# Mutating a nanobody against a Desulfomonile tiedjei enzyme

The surface this nanobody covers is a helical face flanked by loops, with a mix of hydrophobic and polar side chains. It belongs to a putative metal-sulfur cluster biosynthetic enzyme from Desulfomonile tiedjei.

Target sequence, possibly a single domain: MSRRDELEQVLSQIIDPETGLSIVRMEIIHDLAEHDGKVSLVFRPSSPVCPMAYSLANAIKQKIGSIEWVDSVTINVENFVRADHLQSLLNG

Starting nanobody: QVQLQESGGGLVQPGGSLRLSCSASGSSISIYVLGWYRQALGKQRELVANIFSDGFIVYIDSVKGRFTISRDNAKNMVYLQMNSLKPEDTAVYFCNAHNIPLTADYPDGYYWGQGTQVTVSS

Backbone model:
């Protein structure tokens, strides 16, 4: 299983509580990339205002961070009323 | 663990005002994102307003300028002042506390009150 396939597999286990669907859909996670154990992505929550975005983004970070070869996870946040605040908590 | 109890709902005419209160017990609310949600008959529960622990406030568009959320951490209270009420504001209003710890040791948790009915009709 490739590193990319493993990332997509762990992300498929996360369910967006607003929709009841897996977050693997491209509209939630964008620009997923891996280089030498450094993972990056863009998170665009389904609601621009709902604080459940914090829980969902944290679940994404925790799930990816649990993979043995992952050294770091960087999540950029877009389309959210407190994008900068959430991004600083995730990457800080 | 936090227990939440809403009060202040009732029947009011269009254009009227109500102030909802939410009393918290069990632990301090100071670290929580506090919010008011509402659920009209036959509809999904929707966010109305949030107030973050740092004082940042979010409102949905339909209530901006009419509703004011506030918190009093010392009294363990959160409030919703509702002015210029409209029939479409009729719903059960729920208080919510959401802990957003971004660490592996403390999973997210959130708590709901039982709700208070607000009815706006002529």
């Amino acid at each position: 299983m490739s590193r990319r396939d493993e990332l997509e597999q762990v992300l498929s286990q996360i369910i967006d509580p607003e929709t009841g669907l897996s977050i693997v859909r491209m509209e939630i996670i964008h620009d997923l990339a891996e280089h030498d154990g450094k993972v990056s992505l863009v998170f665009r929550p389904s609601s621009p205002v709902c604080p459940m975005a914090y829980s969902l983004a944290n679940a994404i970070k925790q799930k990816i961070g649990s993979i043995e070869w992952v050294d770091s996870v960087t999540i950029n946040v877009e389309n959210f009323v407190r994008a900068d605040h959430l991004q600083s908590l995730l990457n800080g | 663990q936090v227990q939440l109890q809403e009060s202040g709902g009732g029947l009011v005419q269009p254009g009227g005002s109500l102030r909802l209160s939410c009393s918290a017990s069990g632990s301090s609310i100071s670290i929580y994102v506090l919010g008011w949600y509402r659920q009209a008959l036959g509809k999904q529960r929707e966010l109305v307003a949030n107030i973050f622990s740092d004082g940042f406030i979010v409102y949905i568009d339909s209530v901006k300028g009419r509703f004011t959320i506030s918190r009093d951490n010392a009294k363990n209270m959160v409030y919703l002042q509702m002015n210029s009420l409209k029939p479409e504001d009729t719903a059960v209003y729920f208080c919510n506390a959401h802990n957003i710890p971004l660490t592996a040791d403390y999973p997210d948790g959130y708590y709901w009150g039982q709700g208070t009915q607000v009815t706006v009709s002529s």

Every structure and binding outcome here is computed, and none is measured. Numbering is sequential along each chain, with no antibody scheme. Each candidate is compared with the parent sequence, the best design so far.

## F56L

With F56L in CDR2, predicted binding is much weaker. The binder's Phe56 rests against target Val81 and Arg82, whereas the leucine candidate cannot be placed reliably. In this background, the flat ring may help seat CDR2. The mutation is dropped.

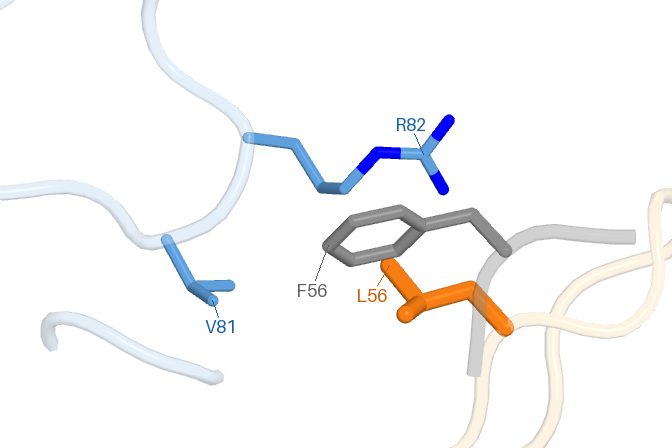
F56L beside target Val81 and Arg82, with the old side chain gray, the new one orange and target residues blue. Throughout, dashed lines are the polar contacts of just the one model drawn; the text goes by what most predictions agree on, which may be fewer bonds.

## P101V

P101V in CDR3 is expected to help, and it enters the parent sequence. The binder's proline only grazes target Asn58, and valine makes no lasting contact, so the contacts do not explain the gain.

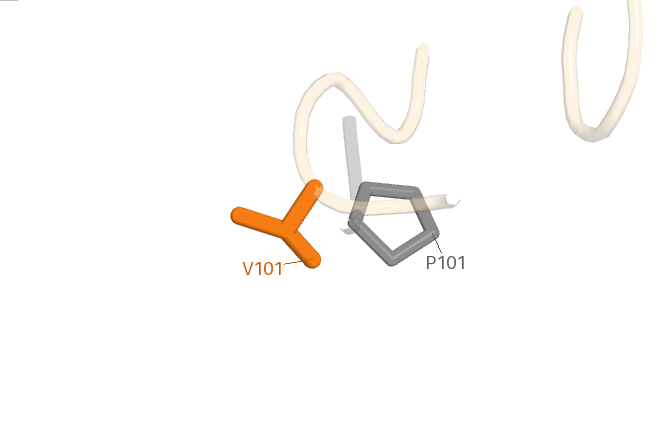
P101V, with no target residue near enough to draw.

## F52Y and Y106F

Predicted affinity rises with F52Y and Y106F, and both are kept. In CDR2, Tyr52 preserves phenylalanine's packing against target Tyr54 and Arg82. In CDR3, Phe106 still touches target Ser55 but gives up Leu56, Ala59 and a hydrogen bond to the Ile15 backbone. These losses do not account for the improvement, and neither mutation can be credited alone.

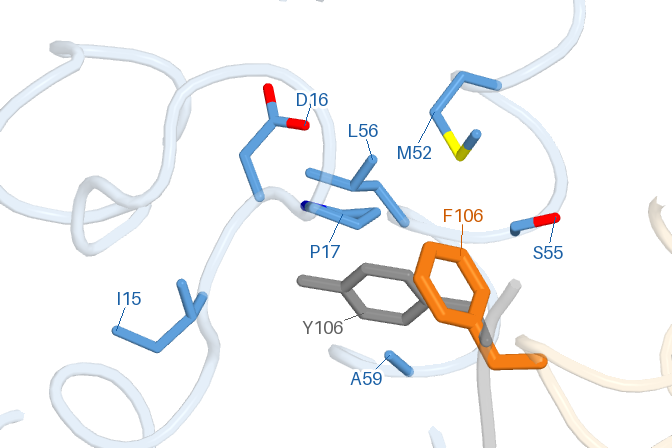
Y106F among target Ile15, Ser55, Leu56 and Ala59.

## L102F and F106V

L102F with F106V leaves predicted binding about unchanged, and the parent sequence stays. The binder's Leu102 touches target Tyr54, Asn58, Leu89 and Leu90, while phenylalanine keeps only Asn58. Binder Val106 loses target Ser55. This packing may contribute little.

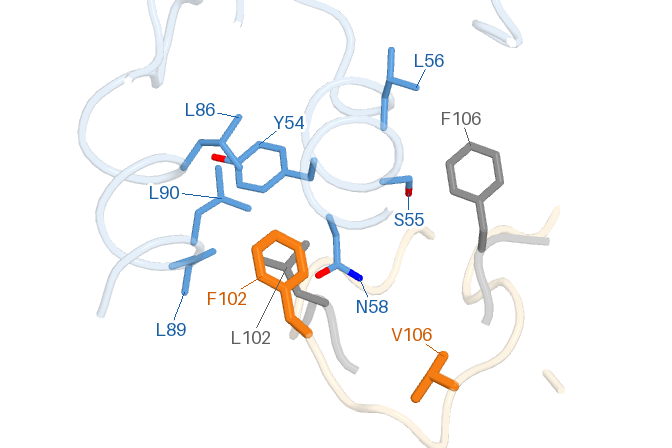
L102F and F106V near target Tyr54, Ser55, Asn58, Leu89 and Leu90.

## F106M

F106M makes little difference to predicted affinity and is not adopted. Methionine lacks the ring's steady contact with target Ser55, again suggesting that this contact is dispensable.

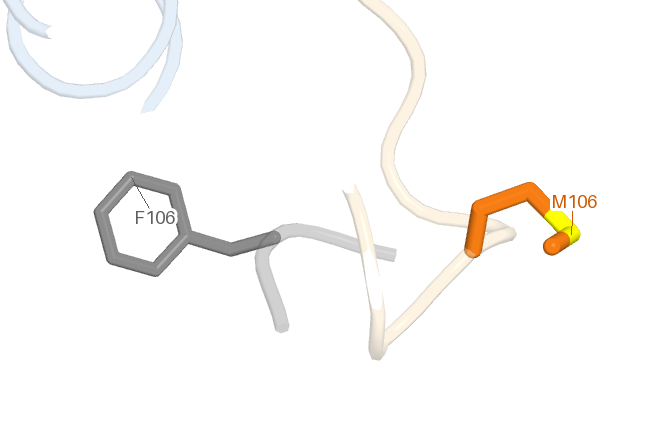
F106M, with the old binder laid onto the new pose and no target residue in range.

## D54G

D54G is strongly disfavored by the calculation and is discarded. Asp54 in CDR2 forms a salt bridge with target Arg82, and with glycine no dependable binding mode emerges. The charge pair probably anchors this loop.

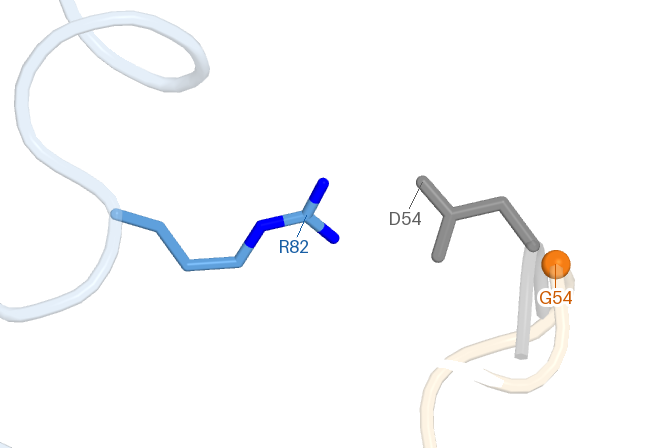
D54G laid onto the earlier pose, beside target Arg82.

## V101S

V101S improves predicted binding and joins the parent sequence. Serine only brushes target Asn58, where valine had no steady contact, but its neighbors rearrange. The binder's Ile100 backbone now hydrogen-bonds to that asparagine, binder Thr103 meets target Asn58 and Ala59, and binder Leu102 stops packing against target Asn58 and Leu89. A small, unbranched residue may let CDR3 settle along the helix.

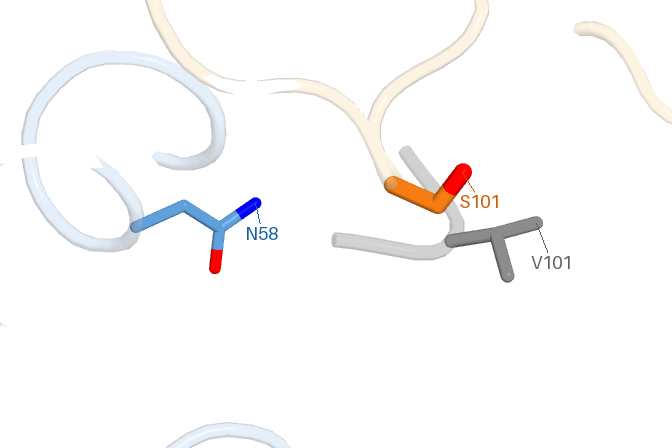
V101S next to target Asn58.

## V58I and T103D

Predicted affinity falls sharply with V58I and T103D, so neither is kept. In CDR2, isoleucine retains valine's contact with target Val81 but loses Val49. In CDR3, aspartate loses threonine's packing against target Asn58 and Ala59, and the loop's backbone hydrogen bonds to target Asn58 and Ser55 disappear. Either mutation could be responsible.

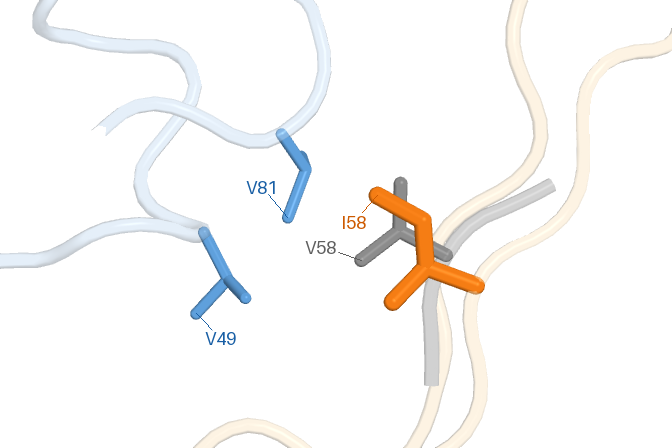
V58I with target Val49 and Val81.

## N50H and F56Y

N50H and F56Y together are expected to hurt, and the parent sequence stands. Like the residues they replace, binder His50 touches target Pro51, and binder Tyr56 touches target Val81 and Arg82. Elsewhere, CDR3 gains packing against target Met52 and loses some against Leu56. No clear cause stands out.

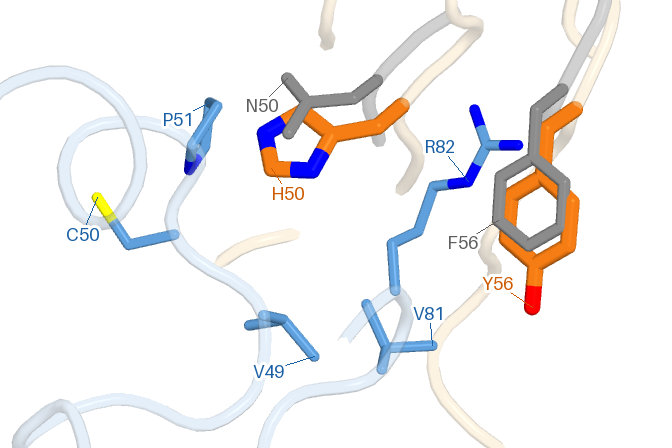
N50H and F56Y near target Val49, Pro51, Val81 and Arg82.

## I100F and A104H

Combining I100F and A104H greatly reduces predicted binding, and the pair is rejected. In the parent sequence, Ile100 lies against target Tyr54, while binder Ala104 nestles against target Ser55 and Leu56. Both also hydrogen-bond to the target through their backbones. The candidate has no trustworthy pose, perhaps because bulkier side chains push CDR3 off the helix.

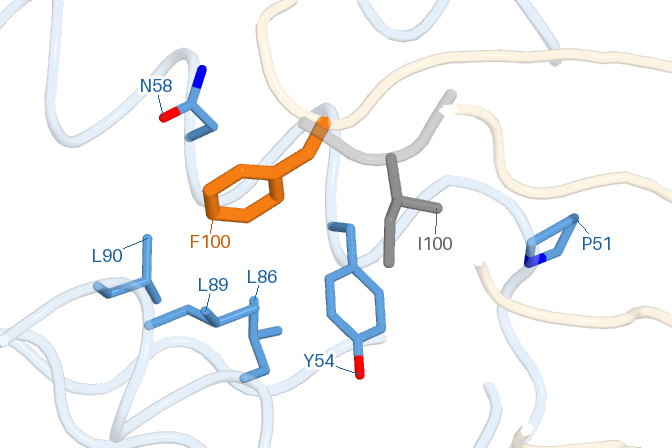
I100F among target Pro51, Tyr54, Asn58 and Leu89.

## D54E and Y110F

For D54E with Y110F, predicted binding is far weaker, and neither carries forward. Binder Glu54 still pairs with target Arg82, and binder Phe110 adds target Pro51 to tyrosine's contact with Met52. However, the nanobody shifts, and its Val33, Asn50 and His98 all leave that proline. Keeping a salt bridge does not guarantee the surrounding fit.

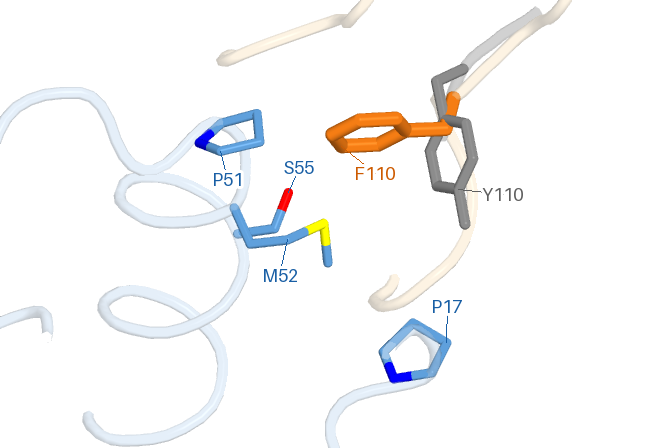
Y110F beside target Pro17, Pro51, Met52 and Ser55.

## T103S and F106D

T103S plus F106D is favored by the calculation and becomes the parent sequence. Binder Ser103 keeps target Ala59 but releases Asn58, while position 106 has no steady contact before or after. The binder's Ser101 backbone gains a hydrogen bond to target Asn58, and binder Tyr110 reaches target Pro17. The benefit may come from a better seated loop, though the mutations' shares cannot be separated.

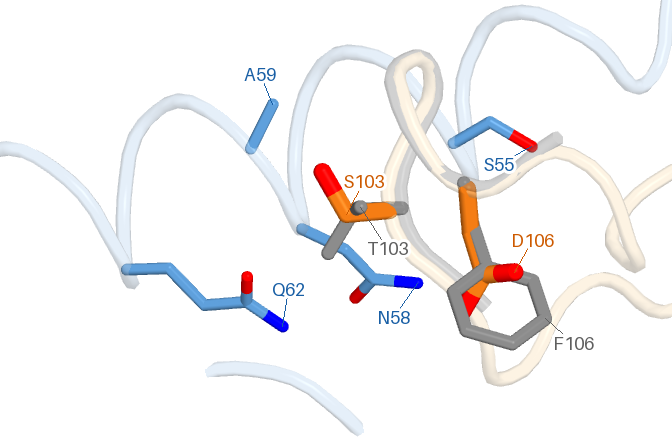
T103S and F106D near target Ser55, Asn58, Ala59 and Gln62.

## V33T

V33T in CDR1 lowers predicted affinity and is set aside. Valine touches target Pro51, but the similarly sized threonine does not hold that contact, and binder His98 loses the proline too. A hydroxyl probably suits this nonpolar ring less well than a methyl group does.

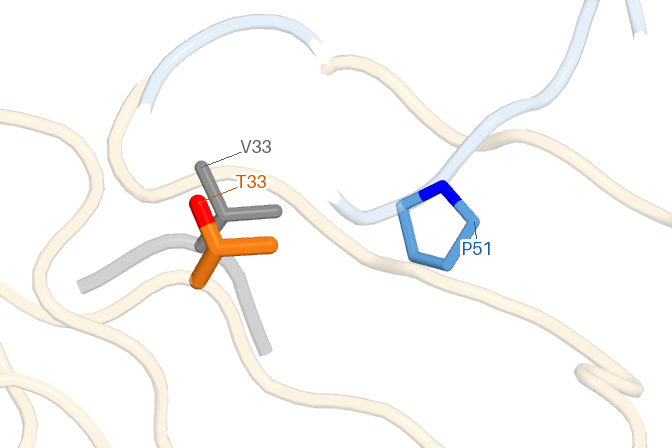
V33T beside target Pro51.

## Y52D and D54Q

Y52D and D54Q are expected to hurt badly as a pair, and both are dropped. They remove the binder's ring against target Tyr54 and Arg82 and its salt bridge to that arginine, leaving no convincing pose. An acid placed nearby apparently cannot replace this arrangement.

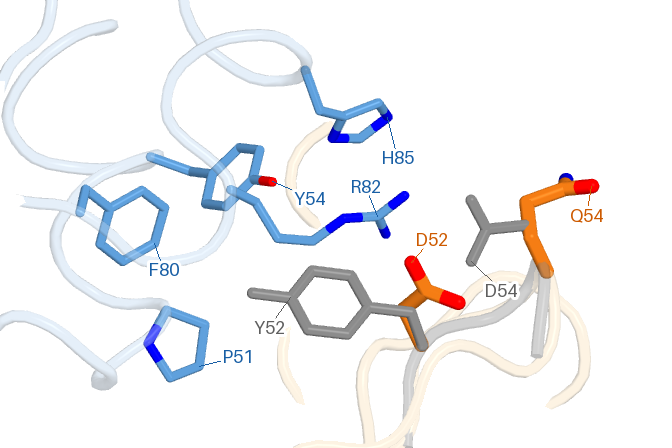
Y52D and D54Q laid onto the earlier pose, near target Tyr54, Phe80, Arg82 and His85.

## H98T and A104G

With H98T and A104G, predicted binding is reduced, so the parent sequence remains. Threonine keeps histidine's contact with target Pro51 but loses Met52 and the hydrogen bond to Ser55. Glycine gives up alanine's hold on target Ser55 and Leu56. CDR3's backbone bonds to target Asn58 also vanish, suggesting a loosened loop.

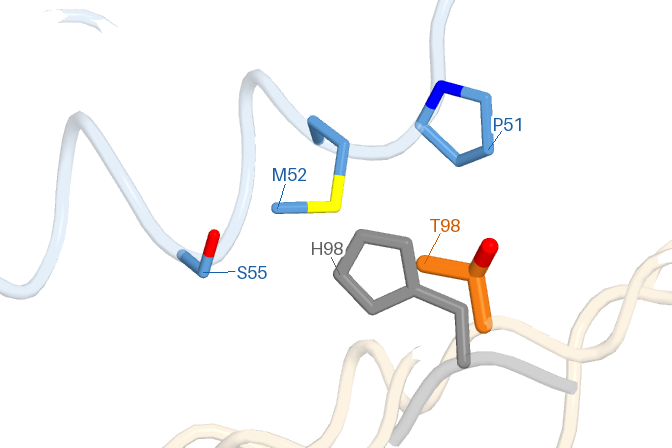
H98T with target Pro51, Met52 and Ser55.

## N99S

Predicted affinity falls steeply with N99S, which is not retained. Both side chains merely skim target Ser55, yet binder Ile100 and Ser101 lose their backbone bonds to target Asn58, and binder Ser103 leaves target Ala59. The binder's Asn99 may support the loop's shape.

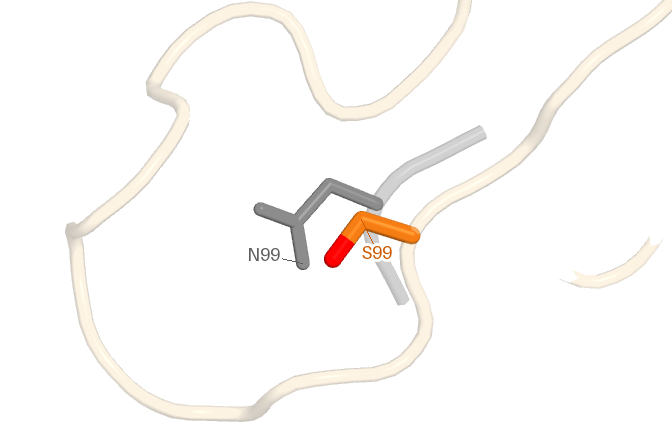
N99S, with no target residue close enough to show.

## H98L and I100M

The calculation heavily disfavors H98L with I100M, and the candidate is discarded. Leucine touches target Pro51 and Tyr54 but cannot supply histidine's hydrogen bond to Ser55. Methionine keeps target Tyr54 and adds His85, but loses isoleucine's backbone bond to Asn58. The pose moves, and the new packing seems a poor trade for the hydrogen bonds.

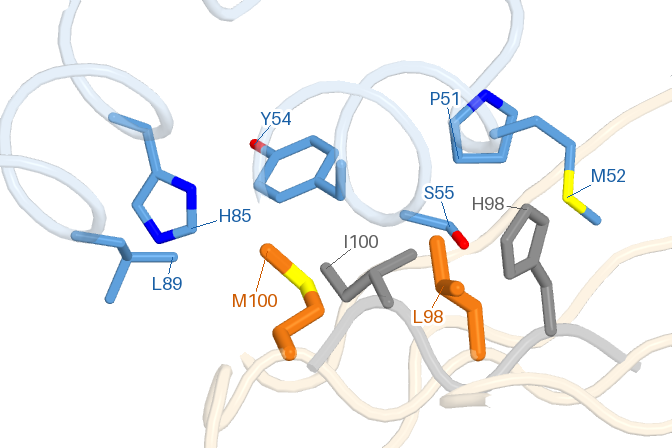
H98L and I100M among target Pro51, Met52, Tyr54, Ser55 and His85.

## F56L and Y110W

Predicted binding is essentially unchanged by F56L with Y110W, so the parent sequence is retained. Binder position 56 still meets target Arg82, and position 110 still covers target Pro17 and Met52. F56L was costly earlier, so either the intervening mutations or the tryptophan may cushion it.

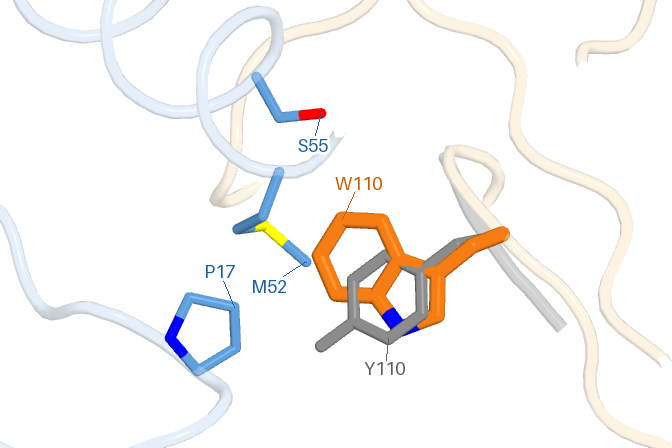
Y110W beside target Pro17, Met52 and Ser55.

## D54K and L102I

D54K with L102I makes predicted binding much weaker, and neither is kept. The binder's Asp54 pairs with target Arg82, and its Leu102 backbone bonds to target Asn58, but the candidate finds no reliable placement. Repulsion between lysine and arginine is a plausible cause, although L102I may contribute.

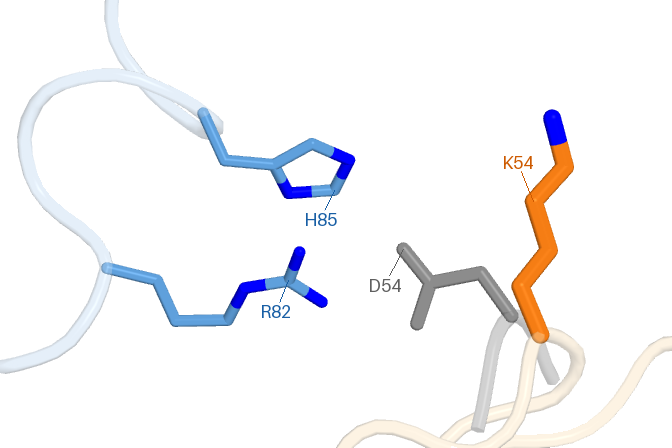
D54K laid onto the earlier pose, near target Arg82 and His85.

## What this target wants from a binder

The best design is the candidate that introduces T103S and F106D. Relative to the start, it carries F52Y, P101S, T103S and Y106D. Its predicted binding is much stronger, and its interface is modelled with confidence.

Final sequence: QVQLQESGGGLVQPGGSLRLSCSASGSSISIYVLGWYRQALGKQRELVANIYSDGFIVYIDSVKGRFTISRDNAKNMVYLQMNSLKPEDTAVYFCNAHNISLSADDPDGYYWGQGTQVTVSS

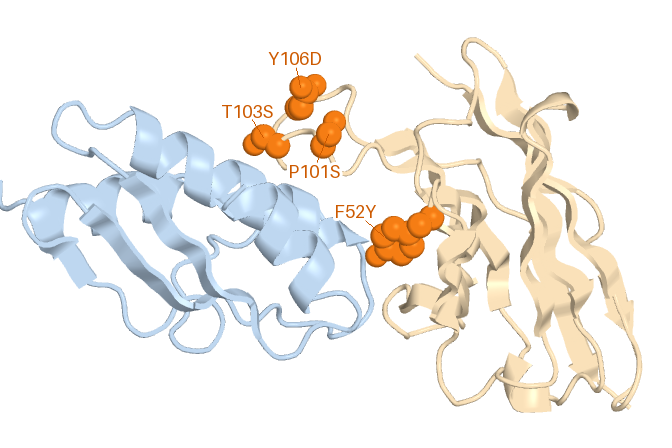
The final complex, with the target pale blue, the binder pale orange and side chains that differ from the start as orange spheres.

At target Arg82, the predictions favor a short acid, binder Asp54, alongside an aromatic ring at position 52 that also meets target Tyr54. Around target Val49 and Pro51, they favor the binder's nonpolar Val33, Leu47 and Val58, together with Asn50. An aromatic residue at binder position 110 covers target Pro17 and Met52.

Along the helix, the predictions favor a CDR3 that lies close enough to use its backbone. Binder residues 100 to 102 hydrogen-bond to target Asn58, while the binder's His98 side chain and Ala104 backbone engage target Ser55. This fit goes with Asn99, Ile100 and small residues at binder positions 101, 103 and 104. Position 106 tolerates varied chemistry, and leucine at 56 depends on context.

The predictions argue against removing or reversing the charge at binder position 54, adding polarity at 33, or trading CDR3's hydrogen bonds for more hydrophobic contact.